Interviewer: The target is a DUF924 domain-containing protein from Pseudomonadota, possibly one domain of it: MFSVMPLVHAEGPGHRERLERVVALAERIAREVPEPLRPLHEFSAGQARGHLDVITRFGRFPHRNPILGRASTPEEEAYLAKGDFVHQRRMP

The starting design is a 91-residue minibinder: MSKKKMSLEEAYERAEEVLKENGYSPKVSKAFRDMLMNINGDLKKYFEFKEAFVKEFKAEGKDEDDAQFEASLAIESALVMLLADYLEEEQ

A model of the two together, with the target as the first chain:
């Protein structure tokens, strides 16, 4: 198992801090790769920042509430109703 | 073992090994590595590859949203983790 993969998926204590480390790495990678690769890695860093934002706001991934059998808060319901999910972003 | 600089190509080559270690078939793992080596920053090709992952996750029983989520996290995590040694990071 990758040392980083559980950091991104595992909700619970420390999740925000782990994602902060992932974001820092992703941003460095985007700055340091050769120019032809930069759009890919800038997109990846943007995705990591997006996931961090969700966890910072809610402490969990609200789109998973139904599948995990957990109730959504009113704030999470508003977020879900908008439907603007990081993981569903399309090519810019 | 001392930390060594890793070329970007070596980091991408590790993608194949890592995916195999996480239960992906050799064919899928090679396709992921080949995508990284050949897309050269092309986001259109990246999204085409992501759709292939989505198809595999849906074949395993995930719904569309969950397949998109798992594909997104798997690919994004692999990009960061595989390139961590490419960075000469200080502690």
């Amino acid at each position: 198992m990758f040392s980083v993969m559980p950091l991104v998926h595992a909700e619970g204590p420390g999740h925000r801090e782990r994602l902060e480390r992932v974001v820092a790495l992703a941003e460095r990678i985007a700055r340091e790769v050769p120019e032809p690769l930069r759009p890919l890695h800038e997109f990846s860093a943007g995705q990591a920042r997006g996931h961090l934002d969700v966890i910072t706001r809610f402490g969990r991934f609200p789109h998973r509430n139904p599948i995990l059998g957990r109730a959504s808060t009113p704030e999470e319901e508003a977020y879900l109703a908008k439907g603007d999910f990081v993981h569903q972003r399309r090519m810019p | 073992m001392s930390k060594k600089k890793m070329s970007l190509e070596e980091a991408y080559e590790r993608a194949e090994e890592v995916l195999k270690e996480n239960g992906y078939s050799p064919k899928v793992s090679k396709a992921f590595r080949d995508m990284l080596m050949n897309i050269n920053g092309d986001l259109k090709k990246y999204f085409e590859f992501k759709e292939a992952f989505v198809k595999e996750f849906k074949a395993e029983g995930k719904d569309e949203d969950d397949a998109q989520f798992e594909a997104s996290l798997a690919i994004e995590s692999a990009l960061v983790m595989l390139l961590a040694d490419y960075l000469e990071e200080e502690q």

Where do they meet?

Designer: Mainly along the binder's third and fourth helices. They face a hydrophobic stretch of the target, including I29, L40 and F43, and a more polar region around Q47, H51, R64 and H87. No binder here has been made or tested, so structures and binding outcomes alike are predictions. Each trial mutates the reference, meaning the best binder so far.

Interviewer: Do F69L, L73I and L83E together make the binder stick better?

Designer: No, predicted binding is far worse. In the reference, F69 lies against target F61, H63, R64 and H87, L73 against target V8 and H9, and L83 against target I29. The variant has no reliable placement. Losing a ring and putting a charge beside I29 could both hurt.

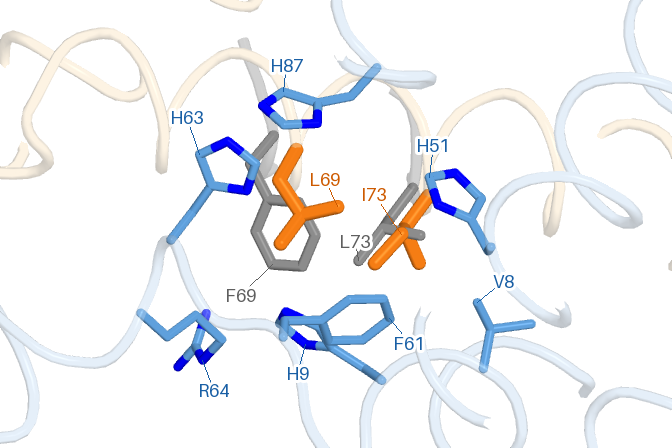
F69L and L73I near target V8, H9, F61 and H87, with old side chains gray, new ones orange and target residues blue. Throughout, dashed lines are the polar contacts of just the one model drawn; some don't hold up in repeat predictions, and the text doesn't count them.

Interviewer: Do N40F, F47L and F69I make it a weaker binder?

Designer: Yes, much weaker in the prediction, with no dependable bound structure. Binder N40 only grazes the target, but F47 rests on target F43, R90 and M91. Both F47 and F69 become smaller aliphatic residues, which may cover less surface.

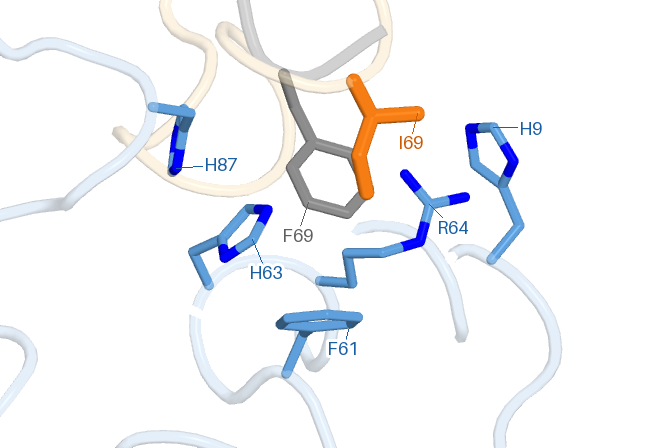
F69I, laid onto the earlier design's pose, near target F61, H63, R64 and H87.

Interviewer: What's the binding outcome of D65K with L83Q?

Designer: A large predicted reduction, and the placement is again uncertain. Binder D65 hydrogen-bonds to target H87 and Q88. Lysine reverses its charge in a region containing target R64, while glutamine offers target I29 a polar partner. Either could be responsible.

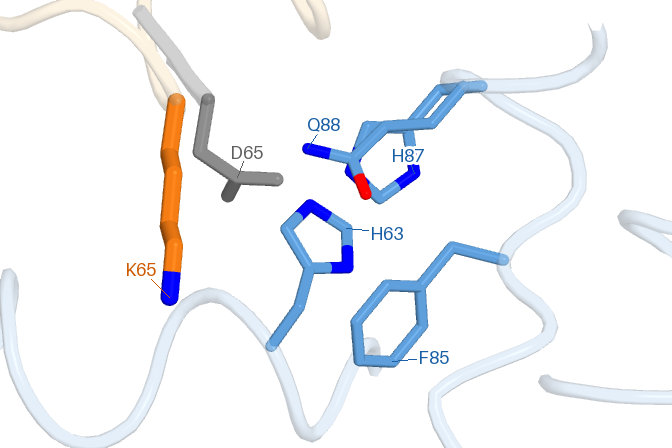
D65K near target H63, F85, H87 and Q88.

Interviewer: What verdict would you give Q68D with Y86R?

Designer: Unfavourable; predicted binding goes down. Binder Q68 only brushes target H87 and Q88, and binder Y86 is equally peripheral beside target E32 and P34. The variant's position is unresolved, and such light contacts don't explain the loss.

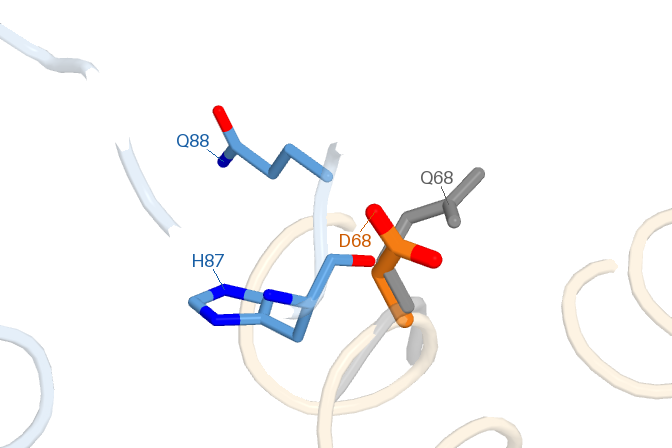
Q68D beside target H87 and Q88.

Interviewer: Do N40W, F47W, E70H and L73S bring stronger binding than the reference?

Designer: No, modelled binding weakens sharply, leaving no trustworthy arrangement to inspect. Binder N40 and E70 are marginal contacts. Tryptophan may crowd the space F47 fills, and serine removes most of the hydrocarbon facing target V8, but these effects can't be separated.

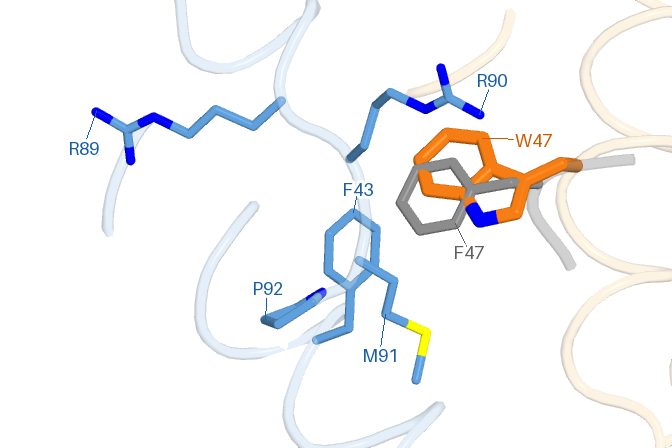
F47W near target F43, R90 and M91.

Interviewer: Do D66E and L73M make it stick better?

Designer: Yes, predicted binding improves. Binder E66 keeps the salt bridge to target R64 and the contact with I67. Binder M73 still meets target V8 and H9 but also reaches H51 and F61, so its longer, flexible chain plausibly helps. Binder G41 and L87 also gain backbone hydrogen bonds to target P36 and R28. This becomes the reference.

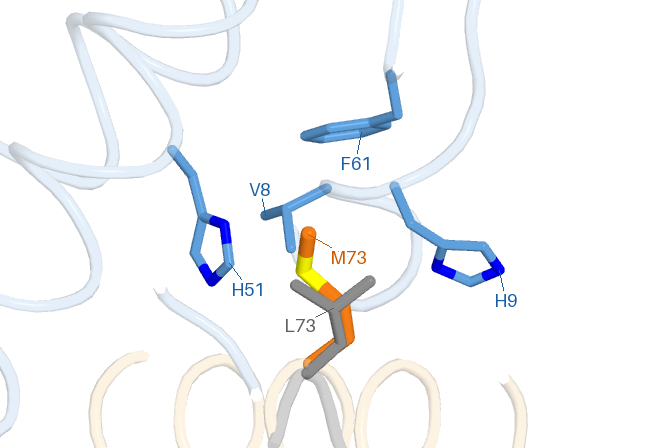
L73M among target V8, H9, H51 and F61.

Interviewer: Do L43A, Y46R and L79F weaken binding?

Designer: Yes, it's predicted to be a weaker binder. Binder L43 touches target P39, L40, F43 and M91, whereas alanine holds no lasting contact. Binder R46 finds other neighbours but loses target F43, as does binder F47. Binder F79 adds target S44 to L40 and H41, yet the thinner cover over target F43 probably matters more.

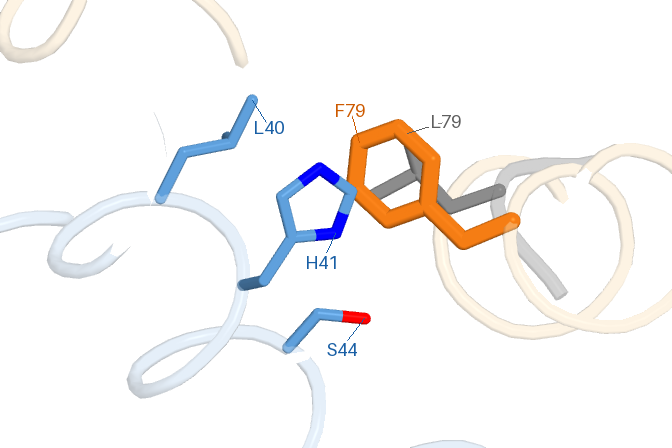
L79F near target L40, H41 and S44.

Interviewer: What's the outcome of D65Q with F69Q?

Designer: A reduction in computed binding. Binder Q65 keeps the hydrogen bond to target Q88 but not H87. Binder Q69 gains one to target H63 while giving up the ring's contacts with H9, F61 and R64. That suggests a polar bond poorly replaces broad aromatic packing here.

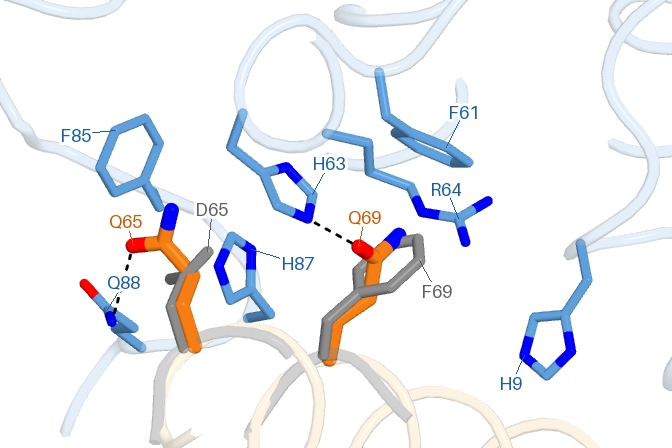
F69Q and D65Q near target F61, H63, R64, H87 and Q88.

Interviewer: Your verdict on Y46L with M81R?

Designer: Unfavourable; expected binding falls. Binder L46 touches target L40 and F43 just as tyrosine does, and binder R81 reaches target M5 where methionine has no stable partner. Binder G41 loses its backbone bond to target P36, but the contacts don't clearly identify a cause.

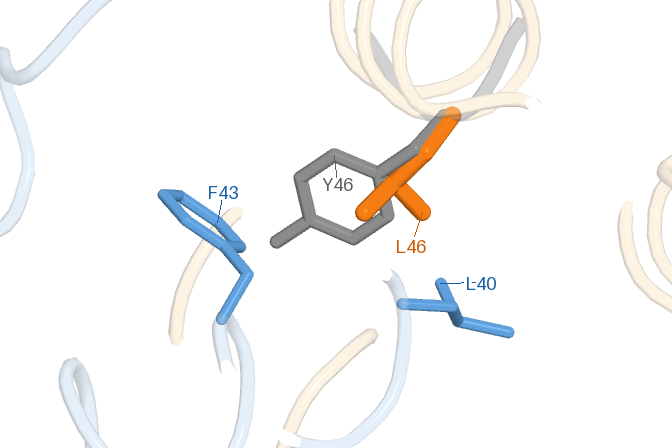
Y46L beside target L40 and F43.

Interviewer: Do E66D and E76Q give stronger binding than the reference?

Designer: No, predicted binding weakens. Binder D66 keeps the salt bridge to target R64 but loses I67. Binder E76 hydrogen-bonds to target Q47 and H51, while glutamine turns to target S44 and the A48 backbone. Leaving the original partners may be costly.

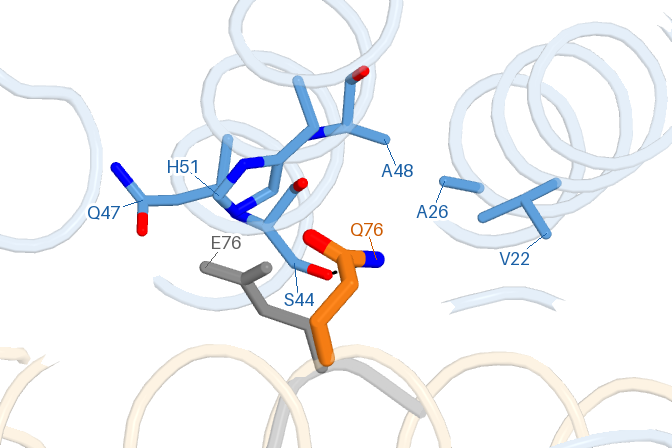
E76Q near target S44, Q47, A48 and H51.

Interviewer: Do L8F, G41W, K44W and L83F make it stick better?

Designer: No, they make modelled binding worse. Binder F8 keeps target L37 but loses P34, W44 meets target M91 as lysine does, and F83 adds target H41 to I29. Binder W41 loses the backbone bond to target P36. Glycine may allow a loop shape that tryptophan resists, though that isn't isolated.

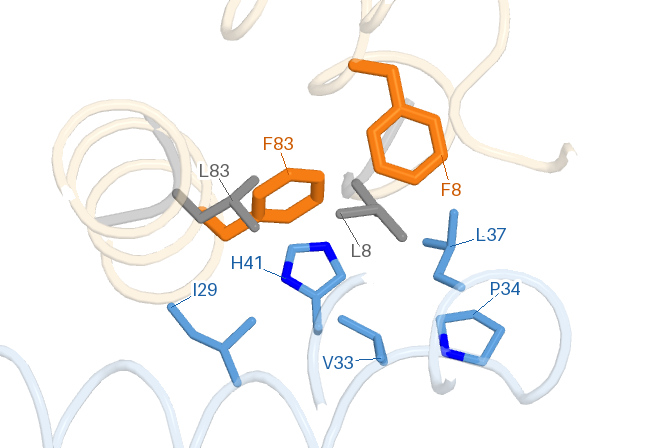
L83F and L8F near target I29, P34, L37 and H41.

Interviewer: Do E51W and E76N make a weaker binder?

Designer: Yes, weaker by prediction. Binder E51 hardly reaches target R90, and tryptophan finds no regular partner. The shorter N76 bonds to target S44 instead of Q47 and H51, and binder contacts around target P34 to L37 fall away. Both amides tried at binder position 76 lose the H51 bond, hinting that it matters.

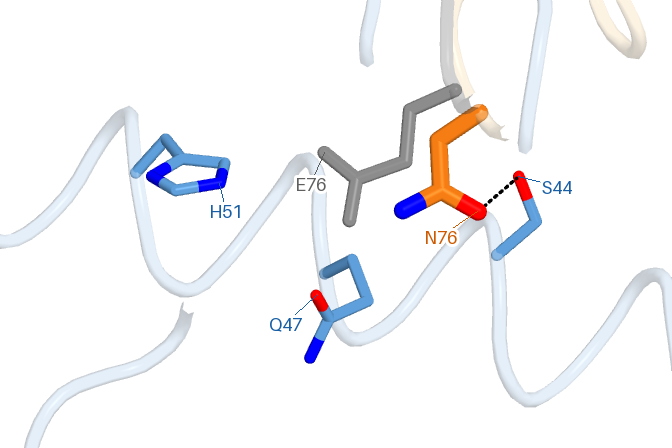
E76N near target S44, Q47 and H51.

Interviewer: What's the outcome of E66D, Q68K and E76Y?

Designer: A predicted improvement. Binder D66 keeps target R64 and I67, and K68 remains peripheral. Binder Y76 preserves the hydrogen bond to target H51 while its ring meets V8, V22, Q47 and A48. Combining that bond with hydrophobic packing is the likeliest explanation, although the mutations come together. All three carry forward.

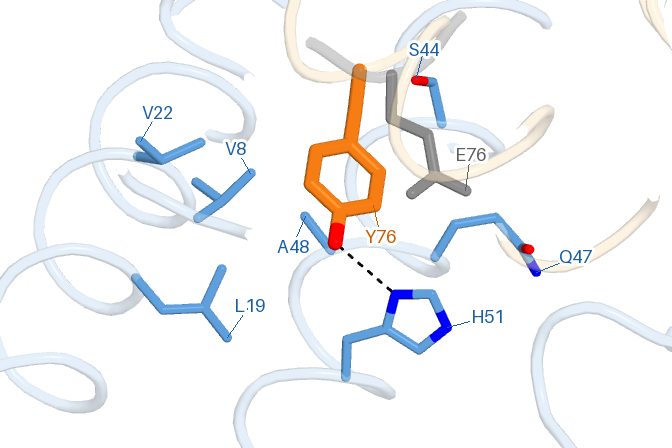
E76Y among target V8, V22, Q47, A48 and H51.

Interviewer: What verdict for L8F with I39V?

Designer: Favourable; computed binding goes up. Binder F8 trades target P34 and L37 for E32 while keeping V33. Binder V39 withdraws from target L37 and L40, retaining only glancing contact. These changes don't explain the gain, and L8F also appears in an earlier losing combination. The pair joins the reference.

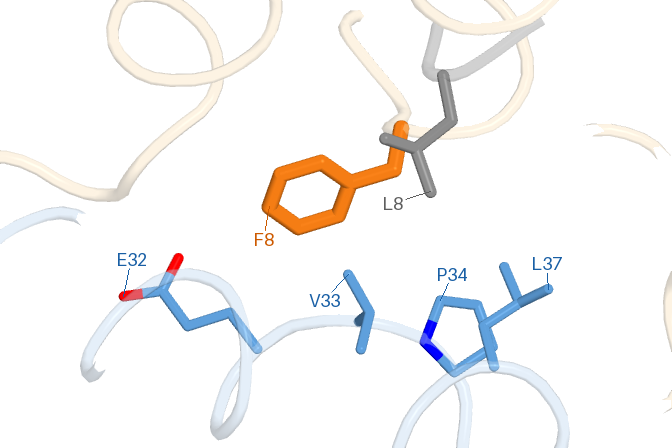
L8F near target E32, V33, P34 and L37.

Interviewer: Do F53I, D65L, E70M and E90D give stronger binding?

Designer: Yes, stronger binding is predicted. Binder L65 gives up the hydrogen bonds to target H87 and Q88 but lies against both, as well as H63 and F85. Binder M70 swaps a bond to target H9 for contact with V8. Binder I53 loses target F2, and D90 just skims target R28. Added hydrophobic contact may outweigh the lost bonds. This is the new reference.

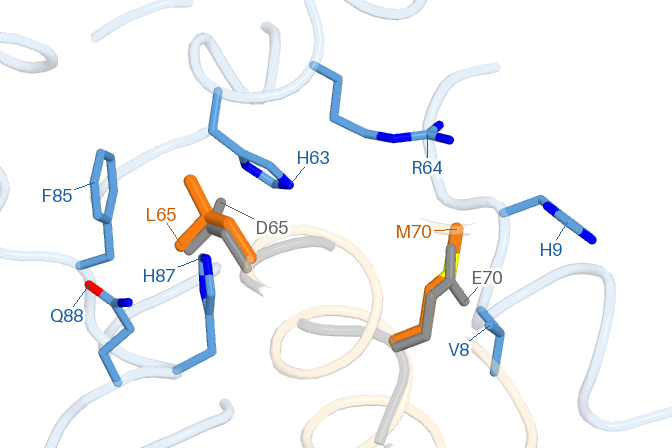
D65L and E70M near target V8, H9, H63, F85, H87 and Q88.

Interviewer: Do F8N, L79R and A84E make it stick better?

Designer: No, predicted binding is far worse. Binder N8 loses target E32 and V33. Binder R79 adds a hydrogen bond to target H41, and E84 trades contact with target L25 for a salt bridge to R21. But the binder shifts, and its Y12 loses target L37 and H41. The new polar links apparently can't repay the disrupted fit.

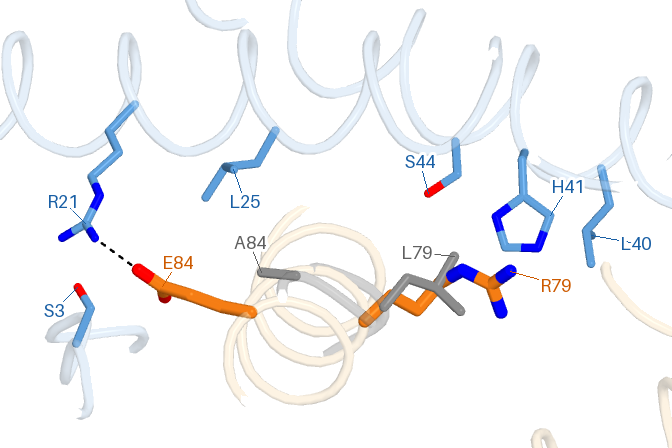
L79R and A84E near target R21, L25, L40 and H41.

Interviewer: Do L79Y, L83Y, A84V and E88D weaken it?

Designer: Yes, expected binding is weaker. Binder Y79 adds target L40 to H41, and Y83 keeps target I29. Binder V84 largely leaves target L25, and D88 loses the backbone bonds to target R28 and E32. The binder moves, with F8 and Y12 losing packing partners, perhaps because the bulkier residues prevent close seating.

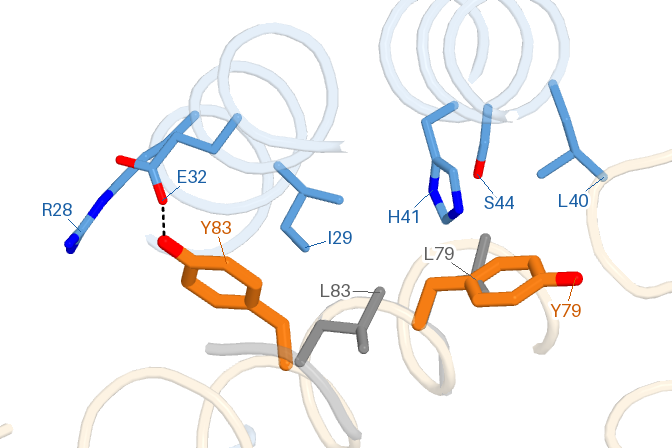
L79Y and L83Y near target I29, L40 and H41.

Interviewer: Which design comes out best overall?

Designer: The reference produced by F53I, D65L, E70M and E90D: MSKKKMSFEEAYERAEEVLKENGYSPKVSKAFRDMLMNVNGDLKKYFEFKEAIVKEFKAEGKDELDAKFMASMAIYSALVMLLADYLEEDQ

It also carries L8F, I39V, Q68K, L73M and E76Y, with position 66 back at aspartate. Its modelled interface is confident, and its predicted binding is far better than the starting design's.

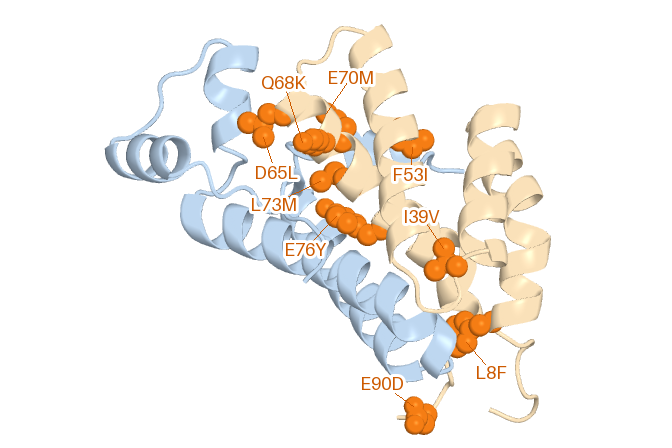
The final complex, with the target pale blue, the binder pale orange and side chains that differ from the start as orange spheres.

Interviewer: So what does this target want from a binder?

Designer: The predictions favour broad hydrophobic cover with a few well-placed polar bonds, though grouped mutations make each preference an inference. Binder L43, Y46 and F47 cover target F43 and its neighbours. Binder L65 and F69 lie against target H63 and H87, beside an acidic residue at binder position 66 that pairs with target R64. Flexible methionines at binder positions 70 and 73 meet target V8, and binder Y76 combines ring packing with a bond to target H51.

They also favour keeping binder G41 for its backbone bond, and aliphatic residues at binder positions 79, 80, 83 and 84, facing target L25, I29 and H41. Avoid shrinking the binder's L43, F47 or F69, putting amides at position 76, or placing charges or large rings at positions 79 and 83.